The target is a eukaryotic urease, the enzyme that breaks down urea, and the chain used here may be only one domain of it. The binding site is a patch of helical surface bordered by a loop and a short strand. The binder is a 68-residue helical miniprotein.

Target sequence: MKLSPREVEKLSLHNAGYLAQKRLARGLQLNYTEAVALIATQILEFVRDGDKTVAELMDLGKQLLGRRQVLPAVPHLLHTVQVEGTFPDGTKLITVHDAIASEDGNLKLALHGSFLPGRE

Starting binder: SGETLEGVVAEQKQYADADPDTPQSVRDLIARAEKVLAAGDDPEEGEQLVNRTAIKLMIFIAAKEANQ

Structure prediction before any mutation:
């Protein structure tokens, strides 16, 4: 079966987030690349849910992962994540500042849409 | 190693070098990130390039696994 370029992009983006979510749900610490992918794809998941503004998504994005969910160096390296979201009124840039700001992330939000059970 | 942004980009490059199917757009981002980080005078641009590379590389990895 052949998928259009747009369909391939949507599936690949979803799967990229899910790869990171699977590791997170197992209690593994994410590397830099996995952490960025999780934050970016979860923001886009919430854009698709359609009930949040850019400002709310920026705030939500820094709640997803904490220092315990990533490798020790990642909080010092990962300050921002930028992703373009498509809203009914246009495409907007969402920039998450202070991406790893707390000791623990909100695993319910980080695993939202995956149905994976979280671990502590 | 992943202890610096240079180390992160080196790990991303190792993956890209190991898989000949890696898109040229990913390889170009890696090369550009290496240049900006080596120059050291725009750390925000360096981080953004490594950020973009991370997203595109994970998309490629996920596409490869879906086709397995």
């Amino acid at each position: 079966m052949k998928l259009s370029p747009r369909e391939v992009e949507k599936l690949s983006l979803h799967n990229a987030g899910y790869l990171a979510q699977k590791r997170l749900a197992r209690g593994l610490q994410l590397n830099y690349t996995e952490a960025v992918a999780l934050i970016a794809t979860q923001i886009l998941e919430f854009v698709r849910d359609g009930d949040k503004t850019v400002a709310e998504l920026m705030d939500l994005g820094k709640q997803l992962l904490g220092r315990r969910q990533v490798l020790p160096a990642v909080p010092h390296l990962l300050h921002t994540v930028q992703v373009e979201g498509t809203f009914p009124d246009g495409t907007k840039l969402i920039t998450v500042h202070d991406a790893i700001a707390s000791e623990d992330g909100n695993l319910k939000l980080a695993l939202h849409g995956s149905f994976l059970p979280g671990r502590e | 190693s992943g202890e610096t942004l240079e180390g992160v980009v080196a790990e991303q490059k190792q993956y890209a070098d190991a898989d000949p199917d890696t898109p040229q757009s990913v390889r170009d981002l890696i090369a550009r990130a290496e240049k900006v980080l080596a120059a050291g005078d725009d750390p925000e641009e360096g981080e953004q390039l490594v950020n973009r590379t991370a997203i595109k590389l994970m998309i490629f990895i996920a596409a490869k696994e879906a086709n397995q």

All the structures and binding effects that follow come from computation, and none has been measured.

At the start, the binder's first helix places L5 and V8 against target Y32, while Q12 hydrogen-bonds to target T33. The binder's third helix runs across the site, from E47 beside target H79 and T80 to A62 beside target N15 and A16. Each round makes substitutions in the working design, the best one so far, and compares the result with it.

The first round tests A62I. The variant shows much poorer predicted binding. Binder A62, late in the third helix, rests against target N15 and A16, whereas the isoleucine variant cannot be placed on the target with confidence. Alanine lets two helices approach closely, and a branched side chain probably needs more room than this spot offers. We keep A62.

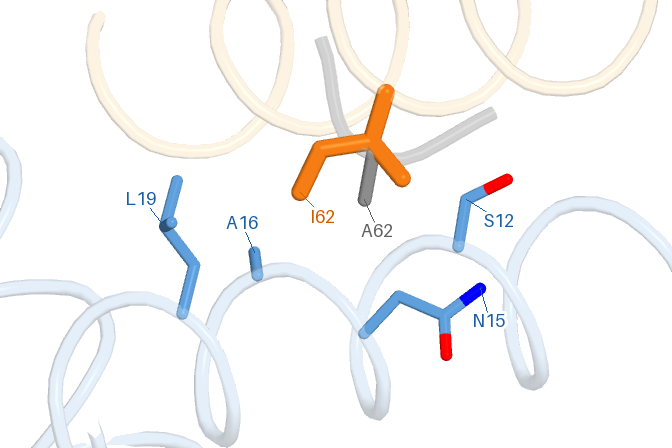
Binder substitution A62I near target S12, N15, A16 and L19, with the old side chain in gray, the new one in orange and target residues in blue. These views use one predicted model apiece and draw its polar contacts as dashes; only those that persist from model to model count as bonds in the text.

Next we look at K56R together with A63E. The prediction is that the pair greatly enhances binding. Both positions lie in the third helix. Position 56 has no lasting target contact as lysine or arginine, and position 63 only grazes target S12 as alanine or glutamate. The contacts therefore do not explain the gain, and we cannot assign it to either substitution. Both enter the working design.

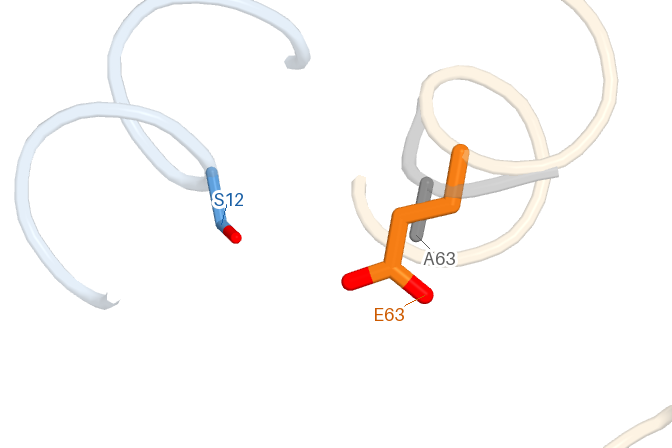
Binder substitution A63E beside target S12.

The effect of V8W on predicted binding is strongly negative. Tryptophan lies against target Y32, as valine does, but its neighbours shift. Binder L5 leaves Y32, and the hydrogen bonds from binder Q12 to target T33 and from binder E47 to the H79 side chain disappear. New contacts made by binder E47, A54 and M58 do not compensate. The large ring plausibly disturbs how the first helix sits, so V8 stays.

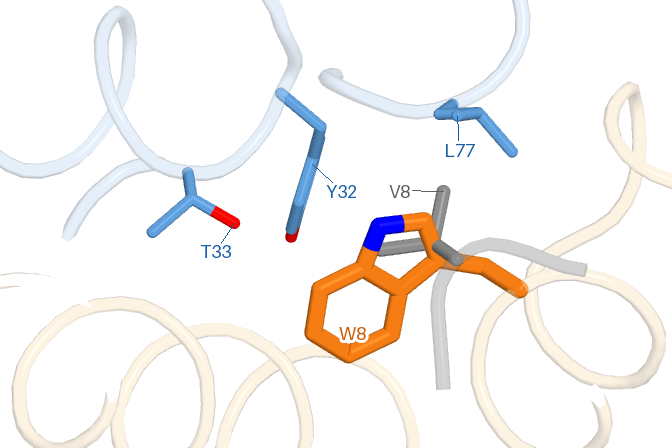
Binder substitution V8W with target Y32, T33 and L77.

When A54L is set against the working design, the predicted advantage goes to the working design by a wide margin. Binder A54 sits midway along the third helix, against target T33 and V36. With leucine there, no reliable complex emerges. The likely lesson is that a methyl group already fills this space, and extra hydrophobic bulk holds the surfaces apart. We retain alanine.

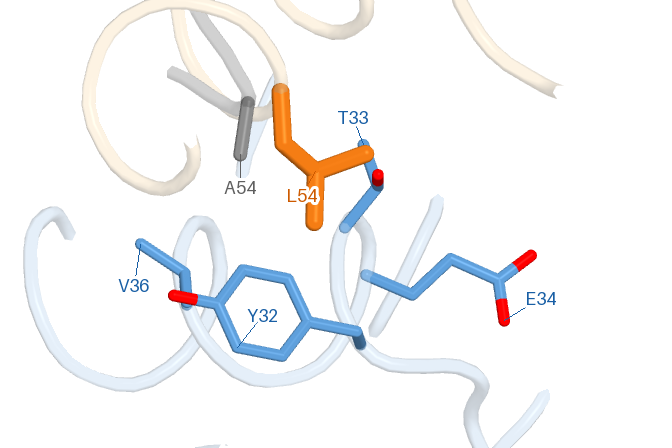
Binder substitution A54L, laid onto the earlier design's pose, with target Y32, T33, E34 and V36.

Combining V8I and A62Q yields a binder expected to grip the target far less firmly. I8 keeps the contact with target Y32 and also reaches L77. Q62 still meets target N15 and A16 but lacks the contact A62 makes with L19 in the working design. Binder I61 also leaves L19, and binder Q12 loses its bond to T33. Crowding at position 62 would agree with A62I, although this round cannot separate the substitutions. Neither is kept.

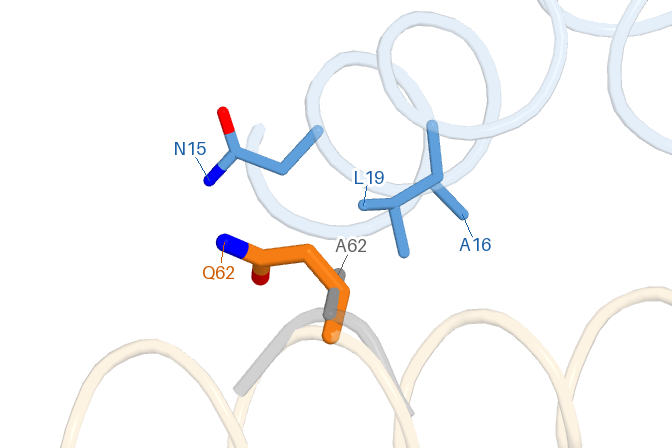
Binder substitution A62Q with target N15, A16 and L19.

The N51H variant is modelled to engage the target much less strongly than the working design does. Binder N51, in the third helix, hydrogen-bonds to target Y32 and rests on V36. Histidine preserves only the V36 contact. Binder L5 also parts from Y32, E47 from the target's T80 backbone, and I55 from target A40. A rigid ring apparently cannot reproduce the geometry of the small amide, and N51 remains.

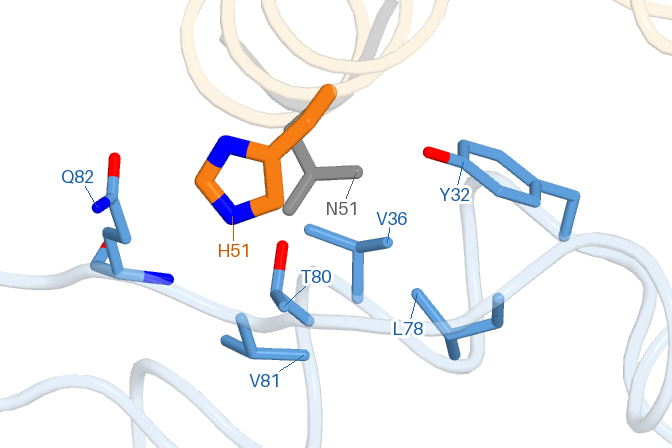
Binder substitution N51H with target Y32, V36, L78, T80, V81 and Q82.

The L5Q variant shows far poorer predicted binding. Leucine, in the first helix, covers part of target Y32. Glutamine instead lies against target L77 and hydrogen-bonds to its backbone, while binder M58 picks up target A16. A new hydrogen bond seems a poor exchange for nonpolar cover on the tyrosine, perhaps because the amide must give up water to form it. We keep L5.

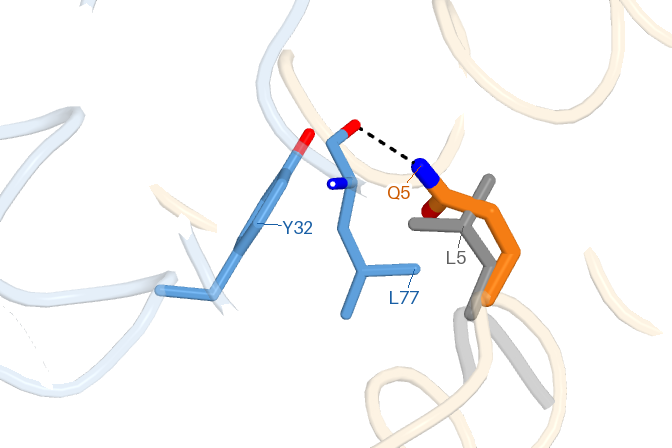
Binder substitution L5Q with target Y32 and L77.

Now consider T4V with E47V. The predicted call is that binding is about unchanged. Binder position 4, just before the first helix, only brushes target L77 with either residue. Binder E47 hydrogen-bonds to the target backbone at H79 and T80 and to the H79 side chain, whereas valine only skims Y32 and T80. Elsewhere, binder M58 gains target A20, and binder E65 forms a salt bridge with target K22. These gains may offset the loss, so the glutamate's bonds are not indispensable in every setting. The working design stands.

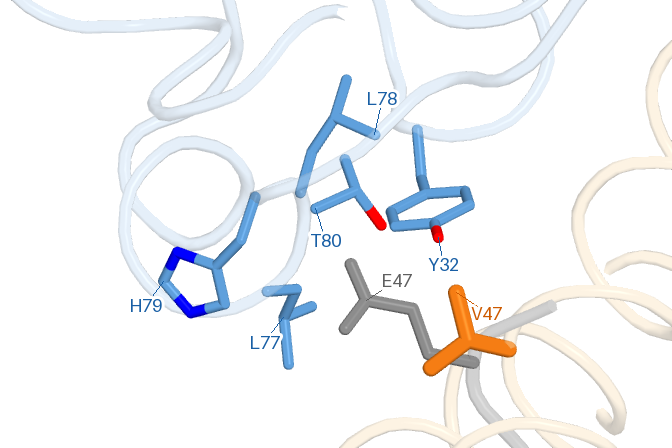
Binder substitution E47V with target Y32, L77, L78, H79 and T80.

The effect of N51K on predicted binding is negative. The long lysine lies along target Y32, V36 and L78 and hydrogen-bonds to both the backbone and side chain of T80. However, the hydrogen bond to Y32 is gone, binder E47 loses its packing on H79 and its bond to the T80 backbone, and binder I55 leaves A40. Lysine seems to make its contacts at its neighbours' expense, and we do not adopt it.

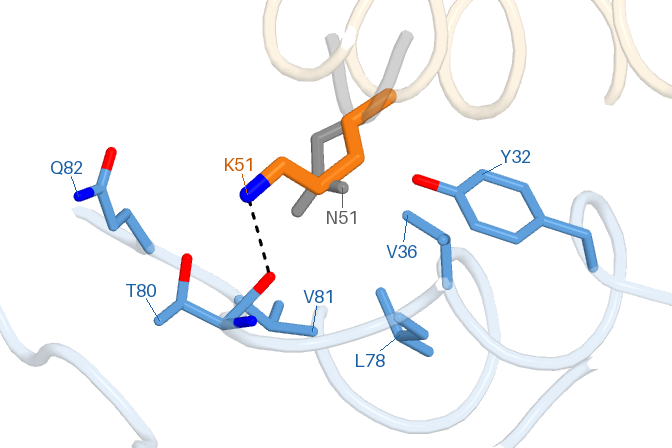
Binder substitution N51K with target Y32, V36, L78, T80, V81 and Q82.

Comparing the E3R and E47D pair with the working design gives a large predicted advantage to the working design. Binder E3, in the opening loop, rests on target A73, while arginine only grazes A73 and L77. D47 keeps the negative charge and still touches target H79, but the shorter side chain makes none of glutamate's hydrogen bonds. Binder A54 and M58 gain contacts, and I61 loses target L19. Since E47V sheds the same bonds in a variant that ties, position 3 may bear part of the cost. Both substitutions are dropped.

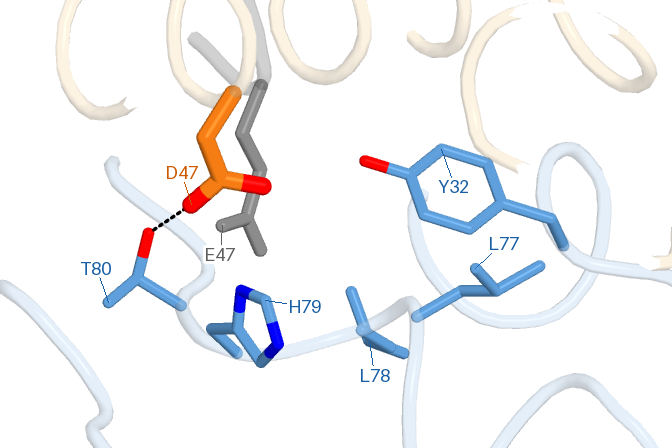
Binder substitution E47D with target Y32, L77, L78, H79 and T80.

N51L yields a binder predicted to hold the target far less firmly. Leucine is close to asparagine in size but cannot hydrogen-bond to target Y32, and the variant finds no dependable placement. Histidine, lysine and leucine all lack that bond and all fare worse, which suggests that the position needs a polar group of the right reach. N51 stays.

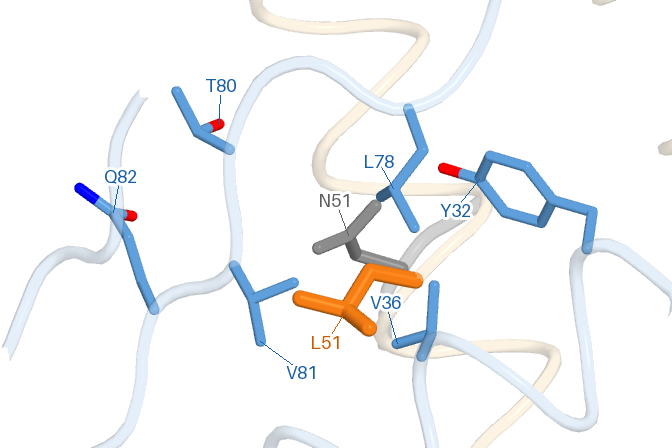
Binder substitution N51L, laid onto the earlier design's pose, with target Y32, V36, L78, T80, V81 and Q82.

The I61V variant is computed to engage the target much less strongly than the working design. Both side chains meet target L19 from late in the third helix. With valine, binder A62 loses L19 and E65 gains it. Removing a single carbon may loosen the packing around that leucine, though such modest changes hardly account for so large a drop. We keep I61.

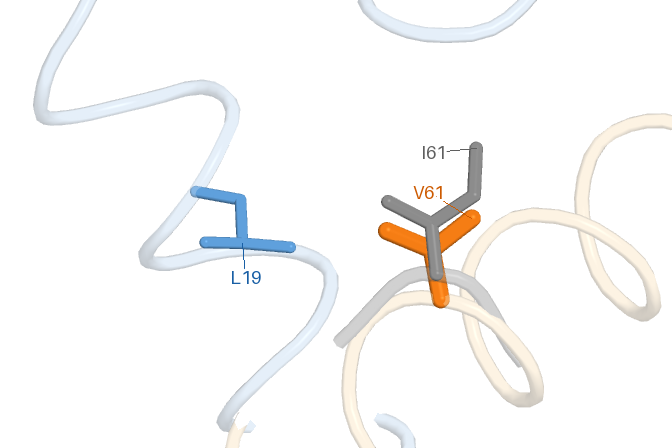
Binder substitution I61V beside target L19.

The variant carrying V8I and Q12L shows much poorer predicted binding. I8 again spans target Y32 and L77, while L12 cannot hydrogen-bond and scarcely reaches target T33. Binder A54 loses V36 and I61 loses L19, although M58 gains A16. We cannot divide the cost between these first-helix substitutions, but every modelled complex with a larger residue at position 8 has lacked the bond to T33. Neither is carried forward.

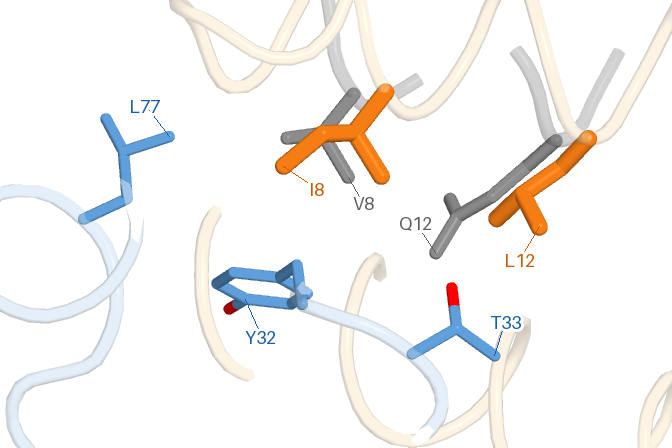
Binder substitutions V8I and Q12L with target Y32, T33 and L77.

We turn to V8K with I55L, and the prediction is sharply reduced binding. Binder V8 normally sits on target Y32, and I55 on target V36 and A40. The variant has no trustworthy bound arrangement from which to read new contacts. A charge in a nonpolar contact could be responsible, as could the altered branching at position 55. The working design keeps both original residues.

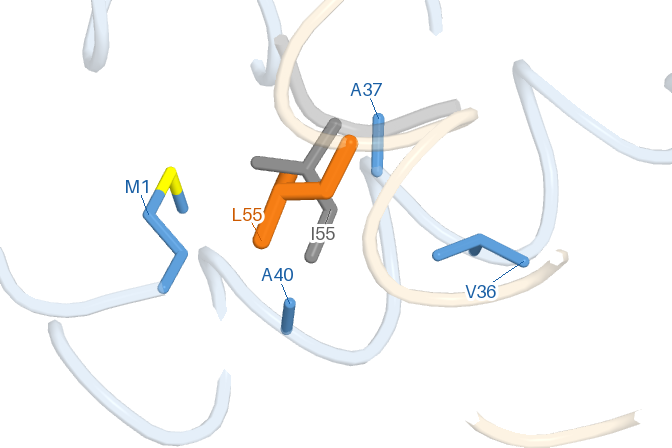
Binder substitution I55L with target M1, V36, A37 and A40.

The effect of E3Q on predicted binding is strongly negative. Glutamine has nearly the shape of glutamate without its charge, and the contact with target A73 fades to a light touch on A73 and L77. Arginine behaves similarly in the earlier pair. The negative charge may matter, but the contacts do not show why, since alanine offers no charged partner. E3 is retained.

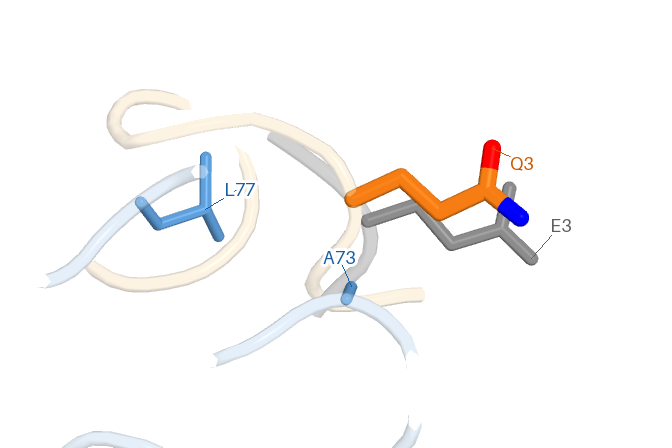
Binder substitution E3Q with target A73 and L77.

Between I59A and the working design, the predicted advantage goes to the variant. Binder I59, in the third helix, lies against target S12 and L13, and alanine keeps only S12. Further along the interface, binder Q48 gains a hydrogen bond to the target's T80 backbone, and N51 now packs against Y32. A smaller side chain plausibly lets the whole helix settle more favorably. A59 joins the working design.

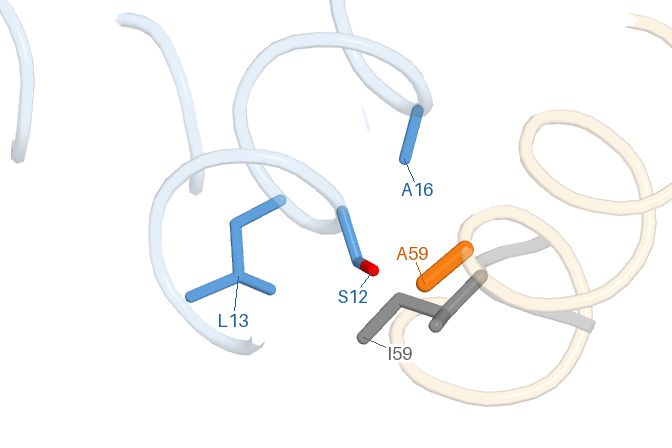
Binder substitution I59A with target S12, L13 and A16.

Pairing L5F with E47Q yields a binder expected to grip the target less firmly. F5 keeps target Y32 and adds L77. Q47 makes none of glutamate's hydrogen bonds and only brushes target Y32, L77 and H79, while binder Q48 loses its hold on T80 and Q82. Weaker attachment along the target's strand may explain the decline, but neither substitution is tested alone. Both are set aside.

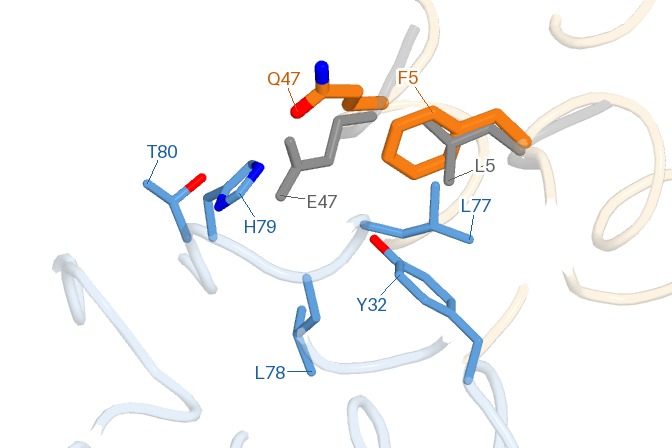
Binder substitutions E47Q and L5F with target Y32, L77, L78, H79 and T80.

The best design overall carries K56R, I59A and A63E. Its predicted binding is far better than that of the starting binder, and its interface is modelled with confidence.

Final binder: SGETLEGVVAEQKQYADADPDTPQSVRDLIARAEKVLAAGDDPEEGEQLVNRTAIRLMAFIAEKEANQ

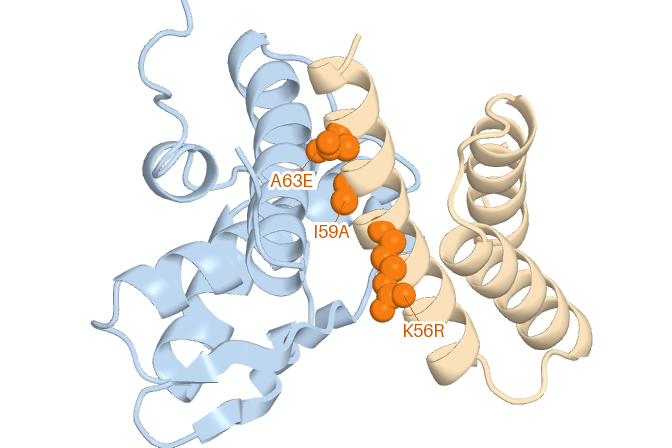
The final complex, with the target in pale blue, the binder in pale orange and the side chains that differ from the start as orange spheres.

What does this target want from a binder? Around target Y32, the predictions favor moderately sized nonpolar residues at binder positions 5 and 8, and an asparagine at 51 that hydrogen-bonds to the tyrosine. Glutamine at 12 supplies the bond to target T33. Binder E47 and Q48 attach to the target near H79 and T80, although a variant without E47 can tie.

Along the target's helices, the predictions favor alanine at binder positions 54, 59 and 62, interleaved with the larger hydrophobic I55, M58 and I61. Of these, M58 is never varied and I55 is never varied alone. Glutamate at 3 and the R56 and E63 pair are also favored, for reasons the contacts leave open.

The predictions argue against bulk where the helices approach closely, a large ring at position 8, a polar side chain at 5, a shorter one at 61, and replacing N51. An added contact is worth little here if it dislodges the contacts around it.